Shaping a nanobody against a Bacillota metallopeptidase family protein

The target is a metallopeptidase family protein from an unclassified member of the Bacillota, and the sequence used may be just one domain of it. The binder is a nanobody of 113 residues. All structures and binding effects described here come from computation, not from measurement.

Target sequence: MKIDEFSDYVVYVSEKEIPPILLRDLNMGIHVSPKRLEDNEEKDYYIMGEYIQDELGNQVVLYYGSFQYFLEDEPLNIWHKEIMDTIKHELIHHIEAMAGQEDLSFQEDIEVLNRKKSKQKKSRN

Starting nanobody: QVQLQESGGGLVQPGGSLRLSCAASGTSIRRNAMGWYRQAPGKERELVASINNLGIANYAESVEGRFTISRDNVKNTLYLQMNSLKPEDTAMYYCRDYMYDSWGQGTQVTVSS

Co-folded model of the target and the binder:
């Protein structure tokens, strides 16, 4: 899958498959980075997506380079499934952050979540 | 290679309006998260407005209600409509594409009587 096709499918999922209430307060939305992101702590594990709170706001990032490395020649239905699963995983972290905001200040939540609690690990077997 | 070219800056009186354009090449900006930043002399670069992959906009408090971010997917161009301009809006304005982490070279906006 090429990056433009990947990005179009991410938009399709966001508009058609995700209930709008789950995207509330996700002001930067779900966007695509071309990077392949290796996990700092474990070699040969690649981060597929992240939930990030920072000065730009709340966002989900999908790392196309990690998808391409892991999935390469897999059929489109496998790519679509992995994209959807990654988005759902990262949205769980968004929901958790919104539910916990009453206990922490919004600024403190941003700093805590920048530790990338939503990392997703993959390996080729 | 992704390239971003800003235009539409200039000199304007307080209360005036400008529309900034950011023409993109080397990628389609359809559904990209994008933003406008500004930097005044002696200050740090700050976010002015952003638009996400769903077309939802976010604004800095200092510009909310006066500025509008939008895009034209046919022209592959991001816009910033700036109304009710104030001297404090004087800055170099930059376009950013978050997908490729690309920046334009900027366009100057000067609000002066």
């Amino acid at each position: 899958m090429k990056i433009d096709e990947f990005s179009d499918y991410v938009v399709y999922v966001s508009e058609k498959e995700i209930p709008p209430i789950l995207l509330r307060d996700l002001n930067m939305g779900i966007h695509v980075s071309p990077k392949r992101l290796e996990d700092n702590e474990e070699k040969d594990y690649y981060i597929m997506g992240e939930y990030i709170q920072d000065e730009l706001g709340n966002q989900v990032v999908l790392y196309y380079g990690s998808f391409q490395y892991f999935l390469e020649d897999e059929p489109l239905n496998i790519w679509h499934k992995e994209i959807m699963d990654t988005i759902k995983h990262e949205l769980i972290h968004h929901i958790e952050a919104m539910a916990g905001q009453e206990d922490l200040s919004f600024q403190e939540d941003i700093e805590v979540l920048n530790r990338k609690k939503s990392k997703q690990k993959k390996s080729r077997n | 290679q992704v390239q971003l070219q800003e235009s539409g800056g200039g000199l304007v009186q307080p209360g005036g309006s400008l529309r900034l354009s950011c023409a993109a090449s080397g990628t389609s900006i359809r559904r990209n998260a994008m933003g406008w930043y500004r930097q005044a002399p002696g200050k740090e670069r700050e976010l002015v407005a952003s638009i996400n992959n769903l077309g939802i906009a976010n604004y800095a408090e200092s510009v909310e209600g006066r500025f509008t971010i939008s895009r034209d997917n046919v022209k592959n161009t991001l816009y910033l409509q700036m109304n009710s301009l104030k001297p404090e809006d004087t800055a170099m304005y930059y376009c950013r594409d978050y997908m490729y982490d690309s920046w334009g070279q900027g366009t100057q906006v000067t609000v002066s009587s």

The target site comprises helical residues I3, S7, D8, V10, V11, S14, E15 and L23, a strand from I30 to S33, and loop residues L26 to G29, P34, E55 and L56. Numbering runs sequentially along each chain, not by an antibody scheme. Each mutant is made from, and compared with, the best design so far, called the template. The first template is the starting nanobody, which has no reliable modelled position on the target.

The first mutant combines R30G and A33L in CDR1 with Y100D in CDR3. Against the target, it is predicted to perform worse than the template. Neither design settles into a trustworthy pose, so contacts cannot explain the difference, and the edits are dropped.

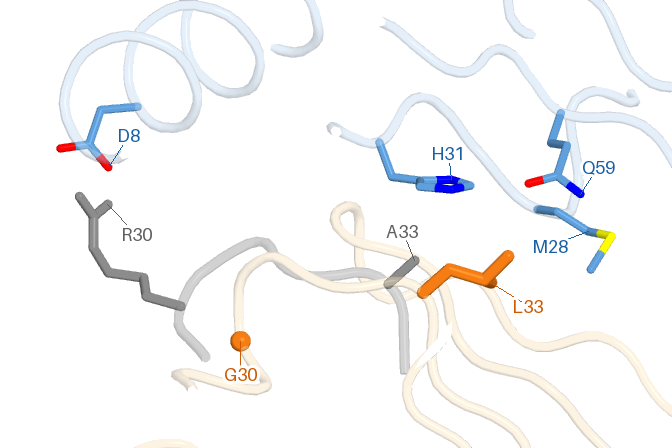
Edits A33L and R30G near target D8, M28 and H31, with old side chains in gray, new ones in orange and target residues in blue. Each close-up shows one of several predicted models, with close polar atoms joined by dashes; the text counts only contacts that most of the models share.

For the mutant with S50F and N58Y, both in CDR2, the interface is predicted to bind better. A defined pose emerges, with F50 against target M28 and Y58 against target N27. Aromatic rings offer more surface than serine or asparagine, which may help them grip this loop, although neither edit can be credited alone. The pair enters the template.

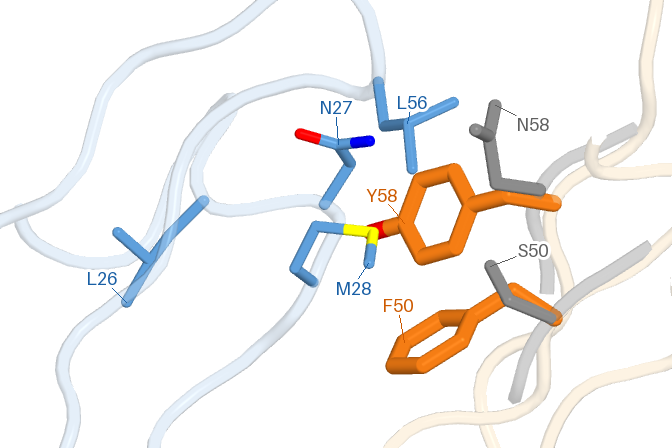
Edits N58Y and S50F with target L26, N27, M28 and L56.

With F50K and Y58W at the same positions, predicted binding deteriorates sharply. The pose becomes uncertain, leaving no dependable counterpart to the M28 and N27 contacts. A charged lysine may be a poor partner for methionine, or tryptophan may be too broad for the space the tyrosine occupies.

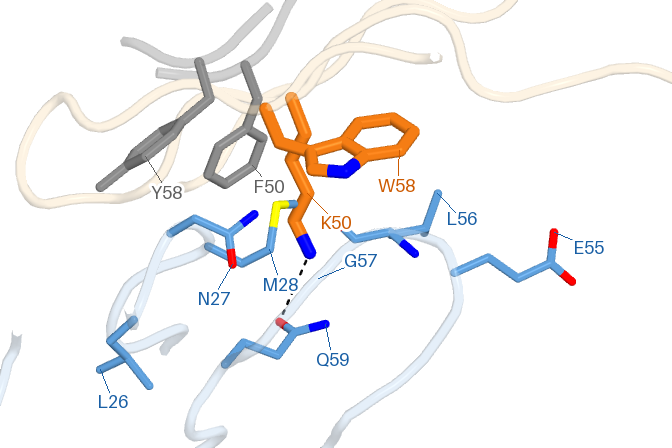
Edits Y58W and F50K beside target L26 to M28, E55 and L56.

Next come R31L in CDR1 and Y98N in CDR3, and the computed result is worse than the template's. In the template, R31 lies along target S7 and V11 and forms a salt bridge with D8, while Y98 touches target M28. Leucine cannot pair with a charge, and asparagine offers less nonpolar surface. Either loss could explain why the mutant cannot be placed reliably.

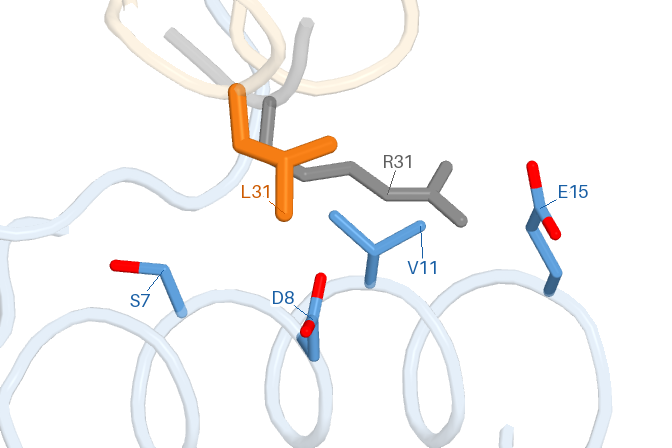
Edit R31L with target S7, D8, V11 and E15.

The N52Y and Y58Q form, edited in CDR2, is expected to perform far worse than the template. N52 had rested against target G29 and Y58 against N27, but the mutant has no clear binding position. Removing the ring at 58 may be costly, and the paired change leaves the effect of tyrosine at 52 unresolved.

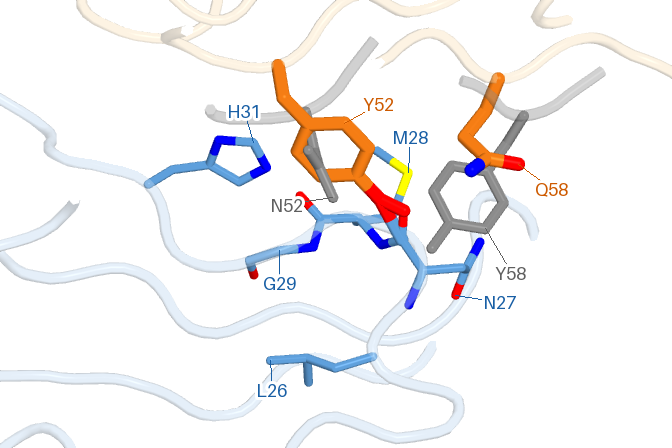
Edits N52Y and Y58Q beside target L26 to G29 and H31.

For the mutant with T27Y in CDR1 and F50D in CDR2, the modelled interface binds far worse. Binder T27 has no consistent target contact to lose, whereas F50 covers target M28. The pose again becomes unreliable, plausibly because aspartate, like lysine earlier, brings a charge next to a nonpolar side chain.

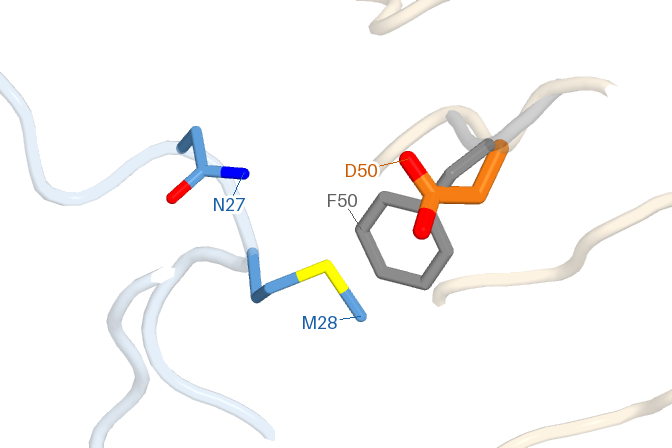
Edit F50D near target N27 and M28, with the mutant laid onto the template's pose.

With Y58N in CDR2 and M99D in CDR3, binding is predicted to deteriorate. The first edit removes the ring from target N27. The second puts a carboxylate where methionine meets target I3 and V32, hydrophobic residues that cannot make up for the water a buried charge gives up. No dependable pose remains, and the template still carries only S50F and N58Y.

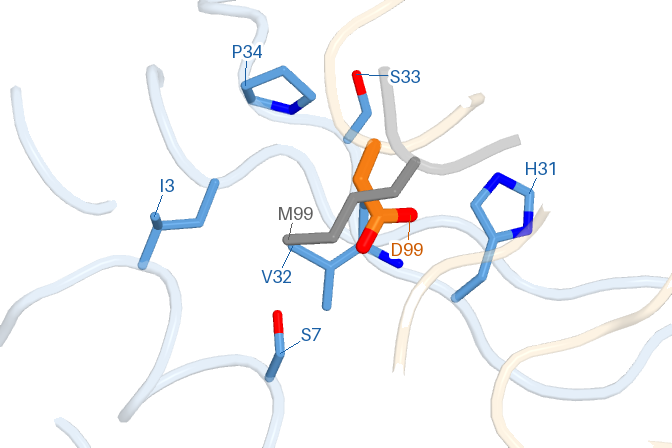
Edit M99D with target I3, S7 and H31 to P34.

Another mutant joins R31S and A33G in CDR1 to F50S in CDR2. It is predicted to bind far better than the template. S31 only grazes target S7 and D8, giving up the salt bridge, and G33 loses the alanine's contact with target H31. The restored S50 trades contact with M28 for a hydrogen bond to the backbone of target N27.

The framework contacts also change. Binder Y37 now rests against target L56 and hydrogen-bonds to its backbone, and binder L47 moves from L56 to N27. Meanwhile, N52 loses touch with target G29. The smaller side chains may let the nanobody seat itself differently, but their separate contributions are unknown. All three edits are kept.

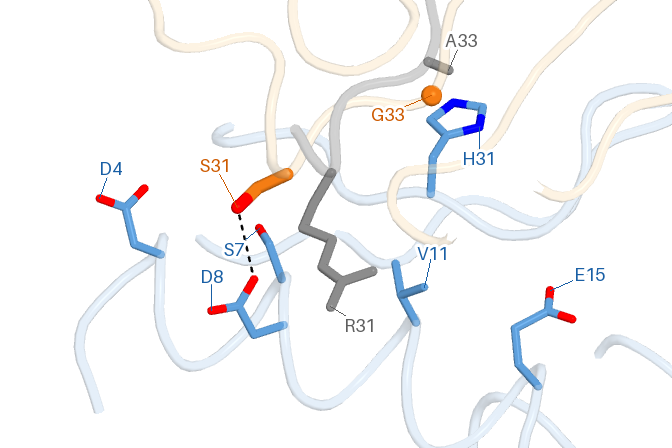
Edits R31S and A33G with target D4, S7, D8, V11, E15 and H31.

The form with S31R in CDR1 and L54W in CDR2 is predicted to outperform this new template. Arginine regains the salt bridge to target D8 and lies against D4 and S7. At position 54, leucine touched target V11 and E15, whereas tryptophan spreads over S14, E15 and L23. A positive charge suits the acidic patch and a broad ring suits the helical surface, so both may contribute. Both are carried forward.

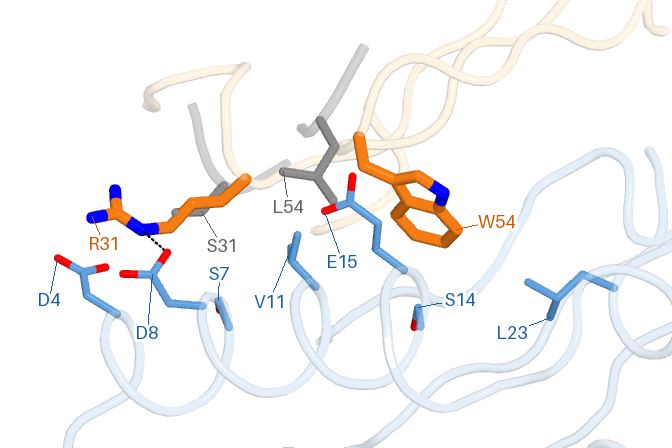
Edits L54W and S31R with target D4, S7, D8, S14, E15 and L23.

For the mutant with R30S and R31T in CDR1 and Y100R in CDR3, the computed interface binds far worse. R30 has no regular target partner, but threonine at 31 cannot form the D8 salt bridge, and Y100R removes a ring from target P34. Proline often pairs well with aromatic faces, so either loss may underlie the now uncertain pose.

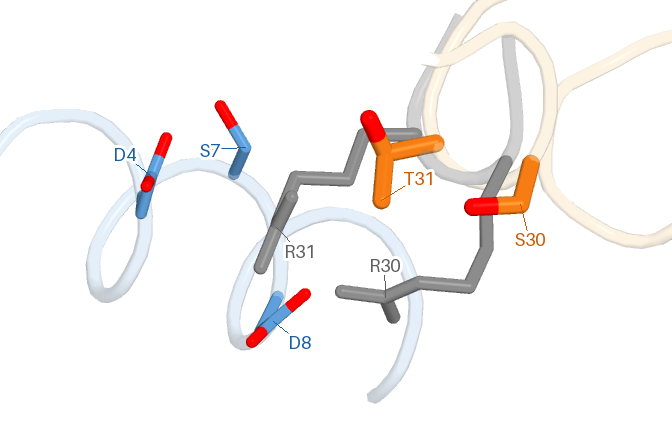
Edits R31T and R30S near target D4, S7 and D8, with the mutant laid onto the template's pose.

With the neighbouring CDR3 edits M99Y and Y100L, expected binding deteriorates greatly. The template's contacts from M99 to target I3 and V32, and from Y100 to P34, give way to an unreliable pose. Tyrosine may fit poorly where a flexible methionine sat, and leucine lacks a flat face for the proline.

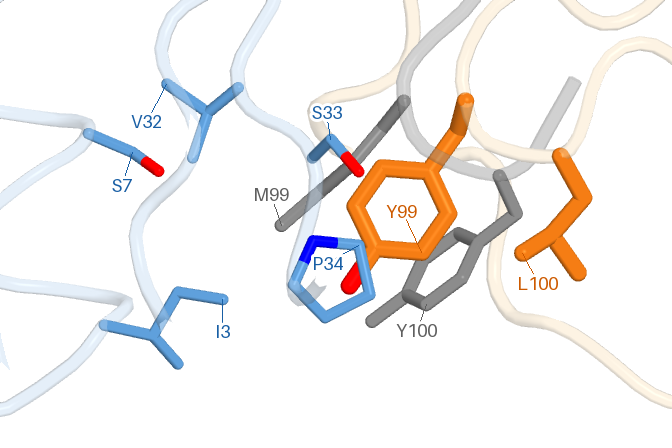
Edits M99Y and Y100L with target I3, S7, V32, S33 and P34.

Pairing R31S in CDR1 with M99F in CDR3 gives a far worse prediction than the template. Here a pose survives. F99 still meets target I3 and V32, and Y58 even gains contact with target L26 and a hydrogen bond to the backbone of L23. However, S31 merely brushes D8 and V11, without a salt bridge. Since serine at 31 also appeared in a much improved mutant, its loss of charge may not be the whole explanation. The rigid ring at 99 may reach the same partners yet fit them less well.

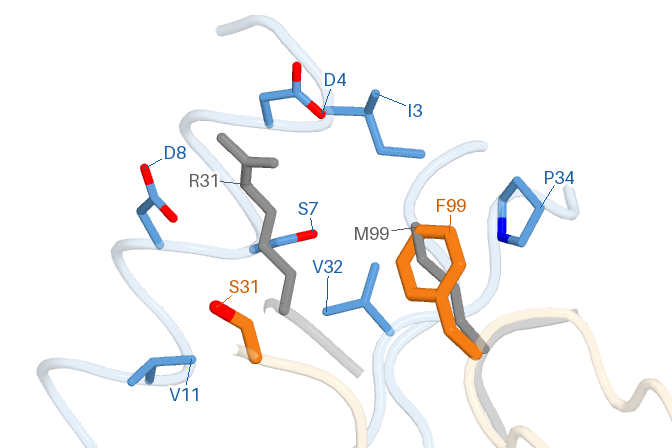
Edits M99F and R31S with target I3, D4, S7, D8, V11 and V32.

The form with Y58S in CDR2 and Y98W in CDR3 is predicted to perform far worse than the template. W98 keeps the contacts with target M28 and H31 and adds a backbone hydrogen bond to H31, but S58 scarcely reaches N27. Elsewhere, N52 gains contact with target M28 and a hydrogen bond to the N27 backbone, W54 hydrogen-bonds to target S14, and binder E44 moves away from the like-charged target E55. Against these gains, Y37 loses its hydrogen bond to target L56 and L47 leaves N27. The weakened hold on these loops appears to matter more than the added bonds.

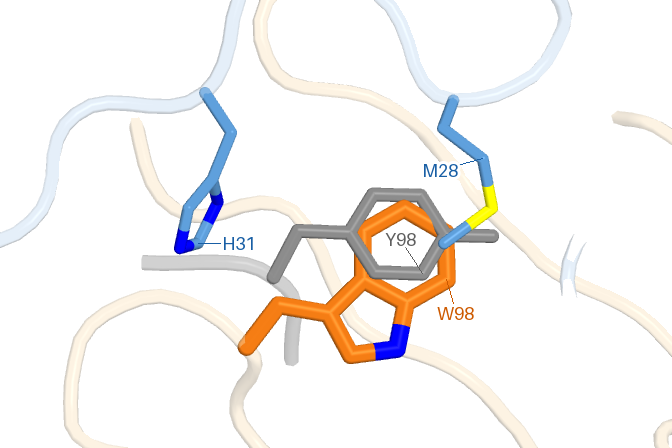
Edit Y98W with target M28 and H31.

For the mutant with R30Y in CDR1 and Y58L in CDR2, the interface is expected to bind far worse. R30 has no lasting contact, Y58 lies against target N27, and the mutant cannot be positioned with confidence. Leucine is hydrophobic but lacks tyrosine's flat ring and hydroxyl, which may suit the asparagine better. A penalty from Y30 is also possible.

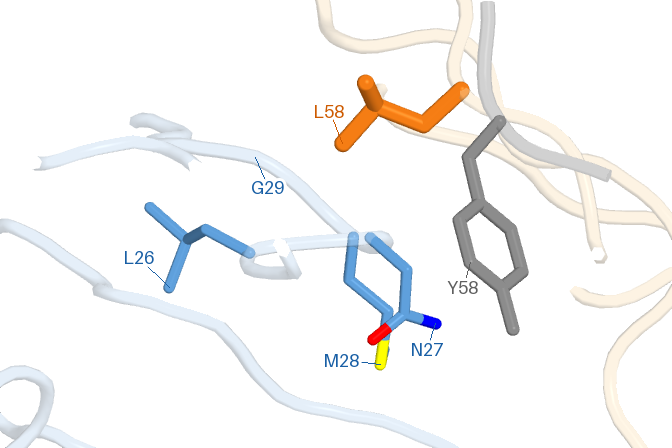
Edit Y58L with target L26, N27, M28 and G29.

With R31T in CDR1 and M99K in CDR3, modelled binding deteriorates severely. T31 touches target V11 but abandons D4, S7 and the D8 salt bridge. K99 keeps target I3 and loses V32. The mutant thus removes a positive charge from an acidic patch and places one beside a hydrophobic patch, both plausible costs.

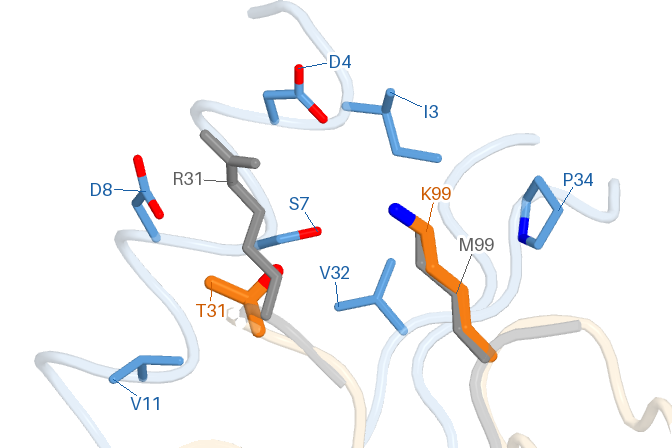
Edits M99K and R31T with target I3, D4, S7, D8, V11 and V32.

The mutant with R30K in CDR1 and N52F in CDR2 is predicted to bind better than the template. Neither arginine nor lysine at 30 engages the target consistently. The same holds for N52 in this template, but F52 lies across target N27, M28 and G29, and W54 now reaches G29 too. Glycine has no side chain, so a ring can approach the backbone closely. This makes F52 the likelier contributor, though it is not tested alone. The earlier tyrosine at 52 came in a different template and with the loss of Y58, so it does not rule out a ring here. Both edits are kept.

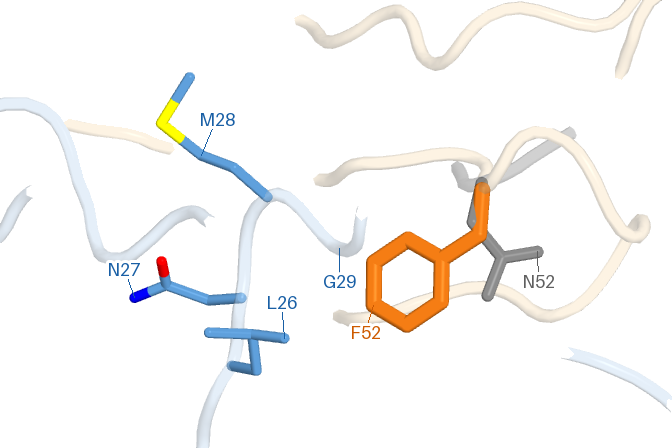
Edit N52F with target L26, N27, M28 and G29.

This mutant is the best design overall. It differs from the start by R30K, A33G, N52F, L54W and N58Y, has a confidently modelled interface, and is predicted to bind far better.

Final nanobody: QVQLQESGGGLVQPGGSLRLSCAASGTSIKRNGMGWYRQAPGKERELVASIFNWGIAYYAESVEGRFTISRDNVKNTLYLQMNSLKPEDTAMYYCRDYMYDSWGQGTQVTVSS

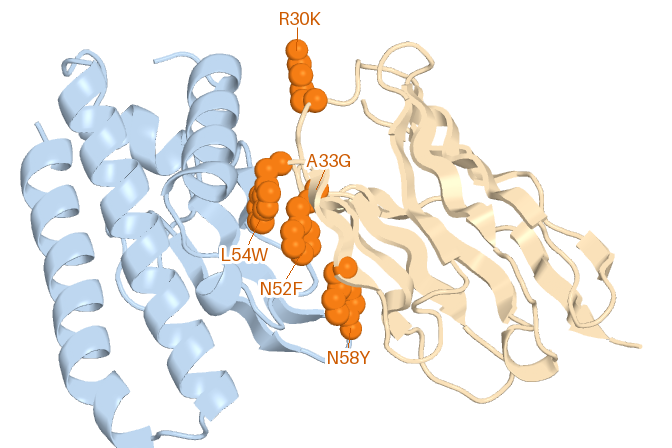
The final complex, with the target in pale blue, the binder in pale orange and side chains that differ from the start as orange spheres.

For this target, the predictions favor aromatic cover over the N27 to G29 loop, supplied by binder F52, Y58 and Y98, with S50 hydrogen-bonding to the loop's backbone and a small glycine at 33. They favor a broad ring at 54, spanning target S14, E15, L23, G29 and I30, while binder N53 touches V11 and hydrogen-bonds to the I30 backbone. In CDR3, they favor flexible, nonpolar M99 against target I3, V32 and P34, and aromatic Y100 against P34. The framework completes the interface, with Y37 and W103 at target L56 and L47 at N27. Arginine at 31 is a reasonable choice near target D8, though it is not among the final model's established contacts.

The predictions disfavor a charge at 50 or 99, a ring at 99, and replacement of the tyrosine at 58, 98 or 100. Because every mutant carries more than one edit, these preferences are inferences from combinations rather than effects of single residues.